Interviewer: A methionine sits partway along a strand of our target, a NIPSNAP domain-containing protein from Actinomycetes, at a site that also takes in nearby loops and helices. The binder is a nanobody, numbered sequentially rather than by an antibody scheme.

The target is: MSTVQLRRYQVKSGEMEGFVERWHLVLPARQQYGFEVLFAFVDRSTNQFVWAVSYEGDSDDFDAAEKRLMESPEGAAIRAEYQAADHRGRLPVELLDDMFITKVDVLHQIWPTT

The starting binder is: QVQLVESGGGLVQPGGSLRLSCAASGFTIDNSIIAWFRQAPGKEREGVSWLGIENGIATYVDSVKDRFTISRHNANNTVYLQMNMLKPEDTAIYYCAAIDLQKRGDRIRIENYWGQGTQVTVSS

A model of the two together, with the target as the first chain:
């Protein structure tokens, strides 16, 4: 059983490339703590960045793992990147208008069926 | 009627100190990332310092590190920038900013609030 967190970010006009570059910098620490990126893509028609991560377990297992990550030395690197300004003095969150973050439990595969 | 109002700017000699204050109204700063920006004459506005939510980490650009200290007092809804060992290149209009993360269910709306600025001049 896995828990999936789906994230959809509304990115400000002209900021997508910079946002994606910064997104890559935090990815290794998540992977080291058992989070698997299921997909990450850009929707150019809406200027959204959409990605999902999974963790094996239920929602409480997911939350506990995220807490372990954020309290770890590797989590410190994530927090440092979220607080690092770009060349114009902007944090990653300043490149966004909105974030939509939804957690779902993935109990079984619906497609394909074998 | 969200407002950020800076105060404490002025003229100071090189090596001097100033303490900037930023009073917030119309929202609480508890869940905001707090920042100070500055704009020197003829230059683009640049970030100076950031302070994370709650007991967040303070970050500074290299040019002000160890001289400037950002802080917040959430009970008074106020942000501070302590500026020590001031140099002529610190001369600028200083702006307080709040990056407010507004959670509504699964949506987090990101609102940037800006003050009108306070002038800091470092000159002999």
């Amino acid at each position: 059983m896995s828990t999936v967190q789906l994230r959809r970010y509304q990115v400000k006009s002209g900021e997508m490339e910079g946002f994606v570059e910064r997104w890559h910098l935090v990815l290794p620490a998540r992977q080291q703590y058992g989070f698997e990126v299921l997909f990450a893509f850009v929707d150019r028609s809406t200027n959204q960045f959409v990605w999902a991560v999974s963790y094996e377990g239920d929602s409480d297992d997911f939350d506990a793992a995220e807490k372990r990550l954020m309290e770890s030395p590797e989590g410190a690197a994530i927090r440092a990147e979220y607080q690092a300004a770009d060349h114009r003095g902007r944090l990653p969150v300043e490149l966004l208008d909105d974030m939509f973050i939804t957690k779902v439990d993935v109990l079984h595969q619906i497609w394909p069926t074998t | 009627q969200v407002q950020l109002v800076e105060s404490g700017g002025g003229l100071v000699q090189p090596g001097g100190s100033l303490r900037l204050s930023c009073a917030a109204s119309g929202f609480t700063i508890d869940n905001s990332i707090i920042a100070w920006f500055r704009q020197a004459p003829g230059k683009e506005r640049e970030g100076v310092s950031w302070l994370g939510i709650e007991n967040g980490i303070a970050t500074y650009v290299d040019s002000v590190k160890d001289r400037f200290t950002i802080s917040r007092h959430n009970a008074n809804n106020t942000v501070y920038l302590q500026m020590n060992m001031l140099k002529p290149e610190d001369t600028a209009i200083y702006y307080c900013a709040a990056i407010d993360l507004q959670k509504r269910g699964d949506r987090i709306r990101i609102e940037n609030y800006w003050g009108q600025g306070t002038q800091v001049t470092v000159s002999s």

How do they meet?

Designer: Every structure and outcome here is a model's prediction, plausible but not measured. The binder's CDR3 runs along the target's strand, with Ile110, Ile108 and Asp106 making backbone hydrogen bonds to target Asp97, Met99 and Ile101 respectively. Binder Ile33 and Trp50 rest against Leu91 in a target loop. This is our initial working design.

Interviewer: Frankly, are Leu101→Arg, Asp106→Asn and Glu111→Lys, all in CDR3, bad news for binding?

Designer: Yes, predicted binding suffers. Binder Asp106 had a hydrogen bond to target Thr102, while the other two positions had no steady contact. The candidate cannot be placed reliably, so the contacts don't reveal the cause.

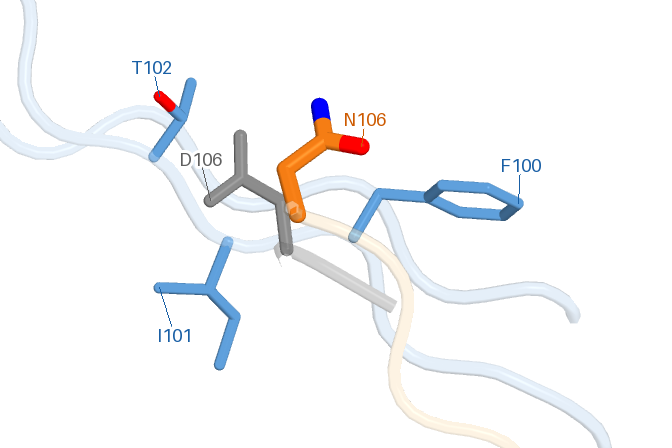
Asp106→Asn near target Phe100, Ile101 and Thr102, with the old side chain gray, the new one orange and the target blue. Each close-up shows one of several predicted models, with close polar atoms joined by dashes; the discussion ignores those that don't recur across predictions.

Interviewer: Do Trp50→Ala in CDR2, with Asp106→Ser and Ile108→Lys in CDR3, make a weaker binder?

Designer: Yes, far weaker in the model, with no dependable placement. Binder Trp50 covered target Ala85, Gly89 and Leu91, which alanine is too small to do. Lysine also brings charge where Ile108 met the target's nonpolar Met99, and serine shortens the side chain by target Thr102. Any of these could contribute.

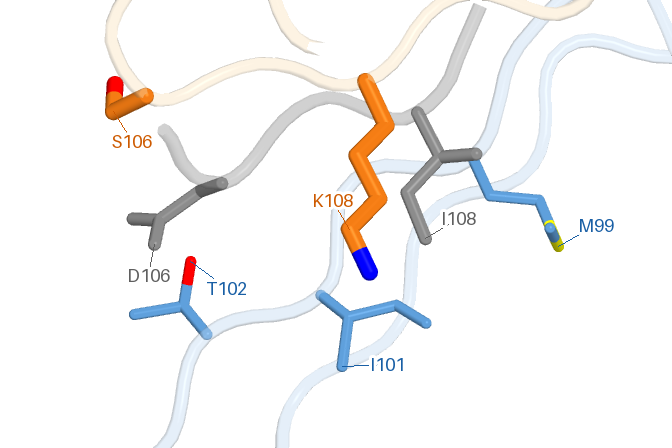
Ile108→Lys and Asp106→Ser, laid onto the earlier design's pose, beside target Met99, Ile101 and Thr102.

Interviewer: If a candidate with Trp50→Phe and Ile110→Asp were built, would it beat the working design?

Designer: Probably not; it is predicted to fall far short, and its position is uncertain. Binder Ile110 nestles among target Val93, Leu96, Asp97, Asp98 and Met99. Aspartate would put negative charge amid nonpolar and acidic neighbours, a likely penalty, though the smaller ring at binder position 50 may also cost something.

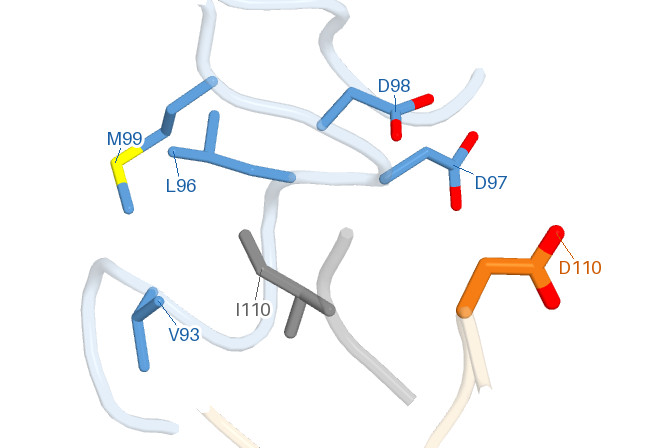
Ile110→Asp, laid onto the earlier design's pose, among target Val93, Leu96, Asp97, Asp98 and Met99.

Interviewer: What's the likely effect of Ile33→Val in CDR1 with Leu101→Ser in CDR3?

Designer: Likely a large loss in binding, and the model settles on no clear arrangement. Valine may be too short to keep binder Ile33's contact with target Leu91. Binder Leu101 had no steady partner on the target, but might support its own loop.

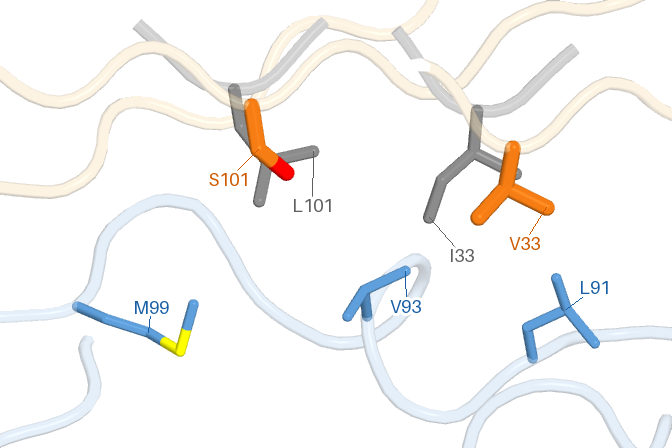
Ile33→Val and Leu101→Ser near target Leu91, Val93 and Met99.

Interviewer: Is it correct to say that Gly52→Phe in CDR2, with Glu111→Lys, outperforms the working design?

Designer: Correct; it is predicted to bind far better. Glycine only grazed target Gln83, whereas the phenylalanine ring lies against both Gln83 and Leu91, apparently filling space between helix and loop. Binder Trp50 gains a hydrogen bond to target Glu94, and binder Thr59 one to the Gln83 backbone. Position 111 has no steady contact either way. Both changes enter the working design.

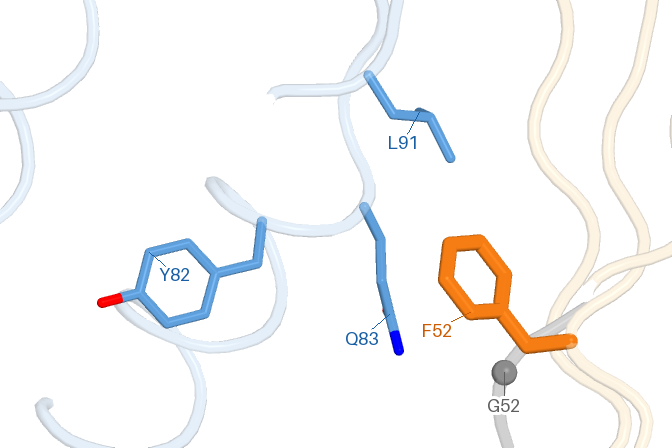
Gly52→Phe beside target Tyr82, Gln83 and Leu91.

Interviewer: Are Phe52→Asp, Ile108→Tyr and Ile110→Val likely to make the binder stickier?

Designer: No, likely far less sticky, with no trustworthy fit. Aspartate replaces the ring against target Leu91 with a charge, tyrosine adds bulk by target Met99, and valine trims the side chain reaching Val93 and Leu96. Their separate costs are unknown.

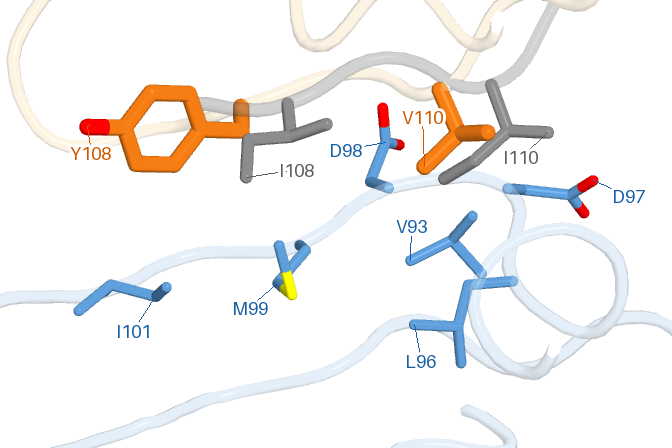
Ile110→Val and Ile108→Tyr along target Val93, Leu96, Met99 and Ile101.

Interviewer: Do Asp106→Val and Ile108→Leu spell trouble for binding?

Designer: Yes, computed binding drops. Both positions keep their backbone hydrogen bonds, and leucine still touches target Met99. Valine, however, loses the hydrogen bond to target Thr102 and the close fit against Ile101, perhaps because this spot suits a polar side chain. A new salt bridge from binder Glu44 to target Arg88 does not make up the difference.

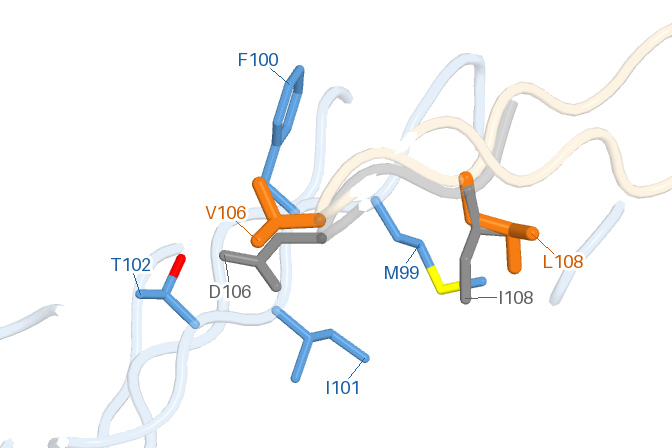
Asp106→Val and Ile108→Leu opposite target Met99, Phe100, Ile101 and Thr102.

Interviewer: Do Arg109→Asn and Ile110→Leu, in CDR3, weaken the binder?

Designer: Yes, it is expected to be much weaker. Asparagine gains a hydrogen bond to target Asp98, which arginine only brushed. But leucine, while keeping target Val93, Leu96 and Asp97, loses Asp98 and Met99, and binder Asp106 eases away from target Ile101. Leucine branches farther from the backbone than isoleucine, so shape may matter as much as hydrophobicity.

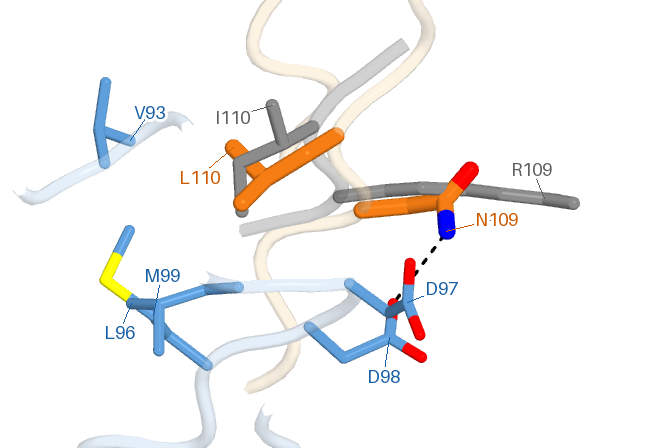
Ile110→Leu and Arg109→Asn beside target Val93, Leu96, Asp97, Asp98 and Met99.

Interviewer: Would a candidate with Phe52→Met and Ile110→Val beat the working design?

Designer: Probably not; the model puts it far behind. Methionine keeps target Gln83 but loses Leu91, while valine gives up target Asp98 and Met99. Binder Asp106 also loses its close fit with target Ile101, although binder Glu44 pairs with target Arg88. Both replacements are nonpolar, yet neither seems to fill its space as well.

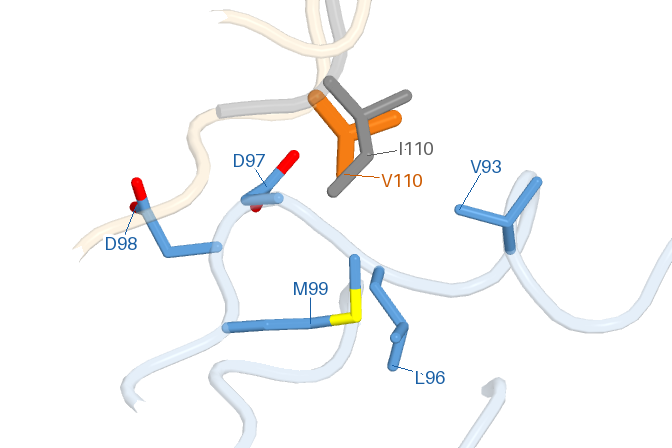
Ile110→Val facing target Val93, Leu96, Asp97, Asp98 and Met99.

Interviewer: What should we expect from Ile33→Trp with Thr59→Asn in CDR2?

Designer: Likely a steep loss in binding, with the placement left unresolved. Tryptophan may crowd target Leu91, already flanked by binder Trp50 and Phe52. Asparagine can make hydrogen bonds, but may not reproduce threonine's to the backbone of target Gln83.

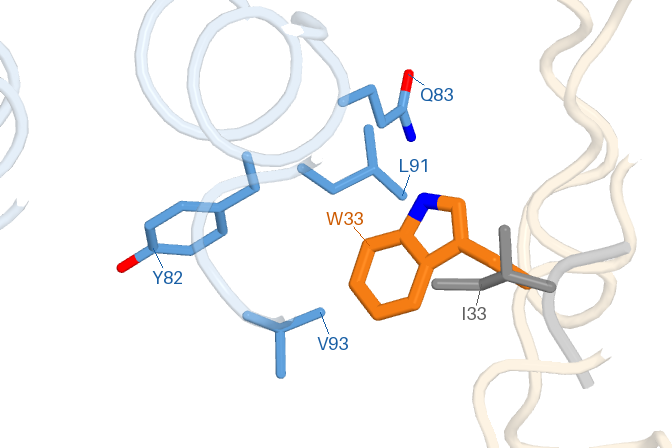
Ile33→Trp near target Tyr82, Gln83, Leu91 and Val93.

Interviewer: Is it fair to say that Phe52→His with Ile108→Leu outperforms the working design?

Designer: No; it is predicted to underperform badly, and no convincing complex emerges. Histidine's smaller, more polar ring may suit target Leu91 poorly. Leucine at binder position 108 kept its hold on target Met99 earlier, so I suspect the histidine, without being able to isolate it.

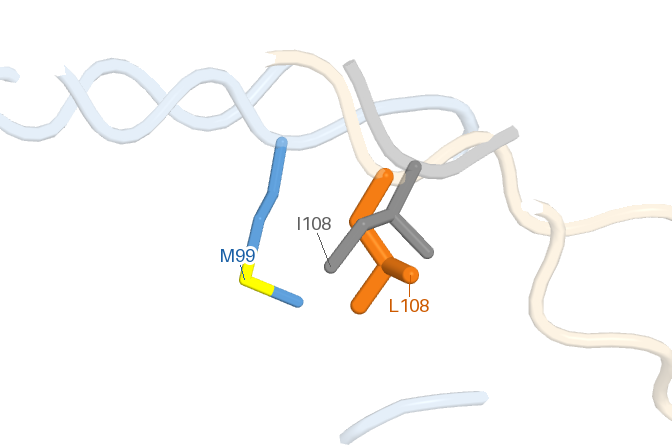
Ile108→Leu beside target Met99.

Interviewer: Would Ile57→Val in CDR2 and Arg107→His in CDR3 make it stickier?

Designer: Yes, likely stickier. Histidine trades arginine's salt bridge with target Asp98 for a hydrogen bond, and lies against both Asp98 and Phe100. Binder Arg109 takes over the salt bridge, so the acid now seems better accommodated. Valine touches target Gln83 more lightly than isoleucine did. The pair joins the working design.

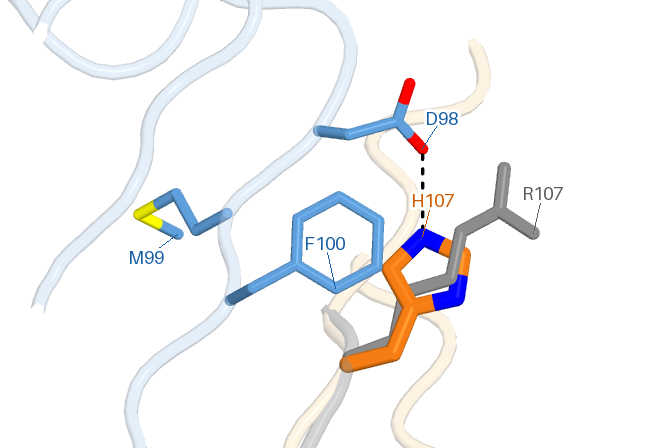
Arg107→His beside target Asp98, Met99 and Phe100.

Interviewer: Are Ile53→Thr in CDR2 and Lys111→Glu bad news for binding?

Designer: No, the prediction is about neutral. Neither position has a steady target contact before or after. Since undoing Glu111→Lys appears to cost little here, Phe52 probably drove their earlier joint gain. The working design stays as it is.

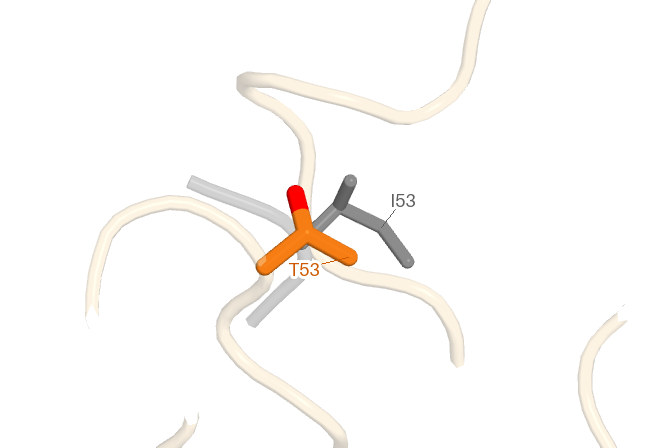
Ile53→Thr, with no target residue close enough to be drawn.

Interviewer: Do Asn55→Asp in CDR2, with Asp106→Asn and Asn112→Glu in CDR3, make a weaker binder?

Designer: No, a stronger one in the model. Binder Asp55 turns a glancing contact with target Gln83 into a hydrogen bond. Binder Glu112 forms a salt bridge with target Lys12, though it also approaches the like-charged Glu94. Binder Asn106 loses the hydrogen bond to target Thr102 but stays snug against it and Ile101, keeping the backbone bond. The new polar pairings plausibly outweigh the costs, and all three changes are carried forward.

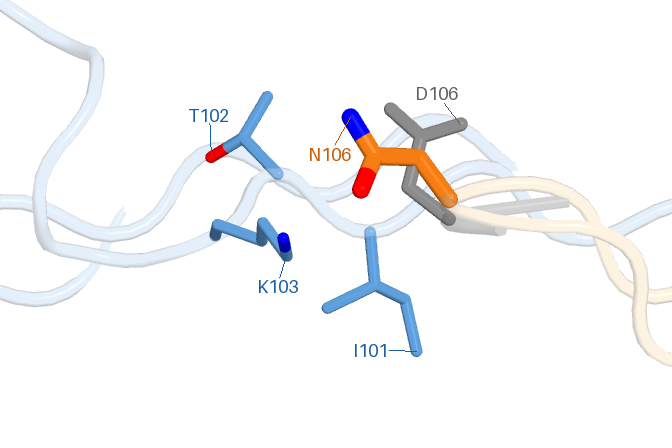
Asp106→Asn beside target Ile101, Thr102 and Lys103.

Interviewer: Assuming Phe52→Leu with Ile108→Leu were built, would it beat the working design?

Designer: Probably not; predicted binding is far lower. Binder Leu52 reaches target Gln83 but misses Leu91, as methionine did, and binder Asp55 and Val57 lose their hold on Gln83. Leu108 keeps its contacts with target Met99, but binder Ile110 slips off that residue. Both patches seem to loosen.

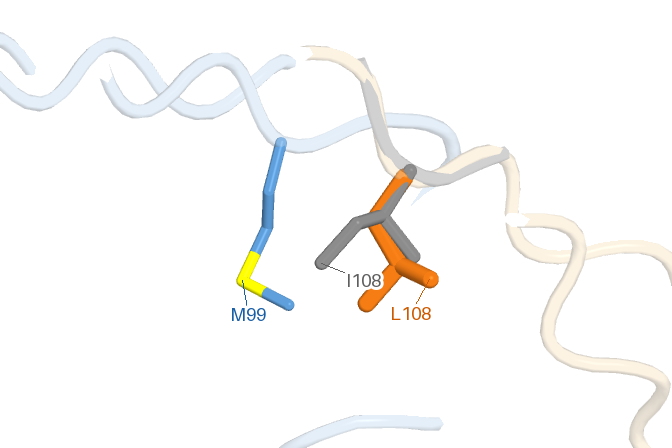
Ile108→Leu next to target Met99.

Interviewer: What's the likely effect of His107→Tyr with Ile110→Tyr?

Designer: Likely a large fall in binding. Binder Tyr107 loses target Asp98 and only skims Met99 and Phe100. Tyr110 gains a hydrogen bond to the backbone of target Leu96, but gives up Val93, Asp98, Met99 and the backbone bond to Asp97. Binder Gly47 also loses its backbone bond to target Gly89. The larger rings probably disturb the strand pairing.

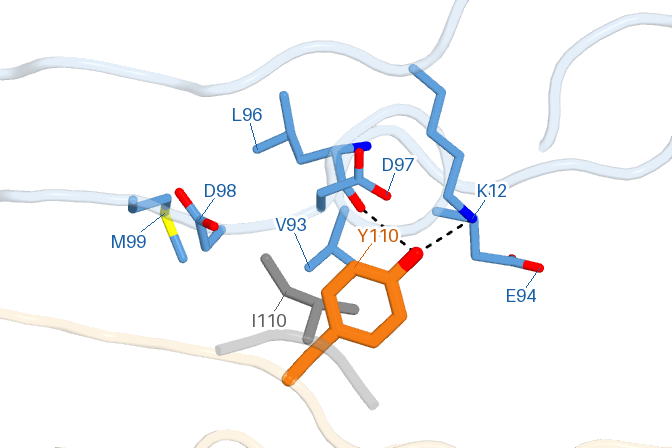
Ile110→Tyr among target Val93, Leu96, Asp97, Asp98 and Met99.

Interviewer: Is it correct that Phe52→Asn, Asn106→Asp and His107→Arg together outperform the working design?

Designer: Incorrect; the candidate is predicted to do far worse. Binder Asp106 regains its hydrogen bond to target Thr102, and Arg107 reclaims the salt bridge to target Asp98 while Arg109 loses it. Binder Asn52 hardly reaches target Gln83 and leaves Leu91. Asp106 and Arg107 both worked alongside Phe52 earlier, so losing the ring is the likeliest main cost.

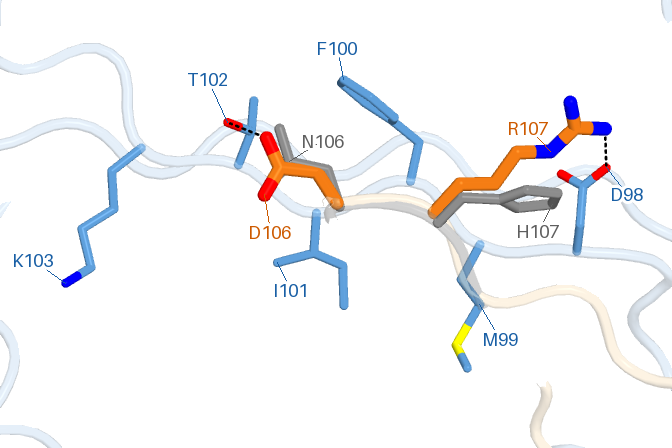
Asn106→Asp and His107→Arg along target Asp98, Phe100, Ile101 and Thr102.

Interviewer: Which design comes out best overall?

Designer: The one carrying Gly52→Phe, Asn55→Asp, Ile57→Val, Asp106→Asn, Arg107→His, Glu111→Lys and Asn112→Glu. It is predicted to bind far better than the start, with a confidently modelled interface.

Its sequence is: QVQLVESGGGLVQPGGSLRLSCAASGFTIDNSIIAWFRQAPGKEREGVSWLFIEDGVATYVDSVKDRFTISRHNANNTVYLQMNMLKPEDTAIYYCAAIDLQKRGNHIRIKEYWGQGTQVTVSS

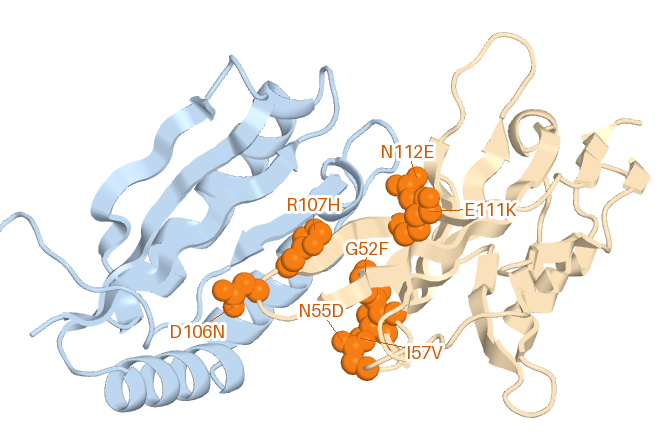
The whole final complex, with the target pale blue, the binder pale orange and side chains that differ from the start as orange spheres.

Interviewer: So what does this target want from a binder?

Designer: The predictions favor two closely fitted patches. In one, CDR3 pairs its backbone with the target's Asp97-to-Ile101 strand. Binder Ile108 meets target Met99, and Ile110 fills the space between Val93, Leu96 and Met99. Position 106 suits aspartate or asparagine, while His107 and Arg109 share target Asp98. In the other, binder Ile33, Trp50 and Phe52 surround target Leu91, with that flat, nonpolar phenylalanine also reaching Gln83.

Around these, the predictions favor polar partners: binder Asp55 and Thr59 for target Gln83, and Glu112 for target Lys12. Binder positions 53 and 111 look tolerant. They argue against shrinking Trp50, replacing Phe52 with polar or aliphatic residues, putting charge or bulk at 108 and 110, or resizing Ile33. Even leucine and valine fit less fully at 110. These changes all came in combinations, so each individual preference remains an inference.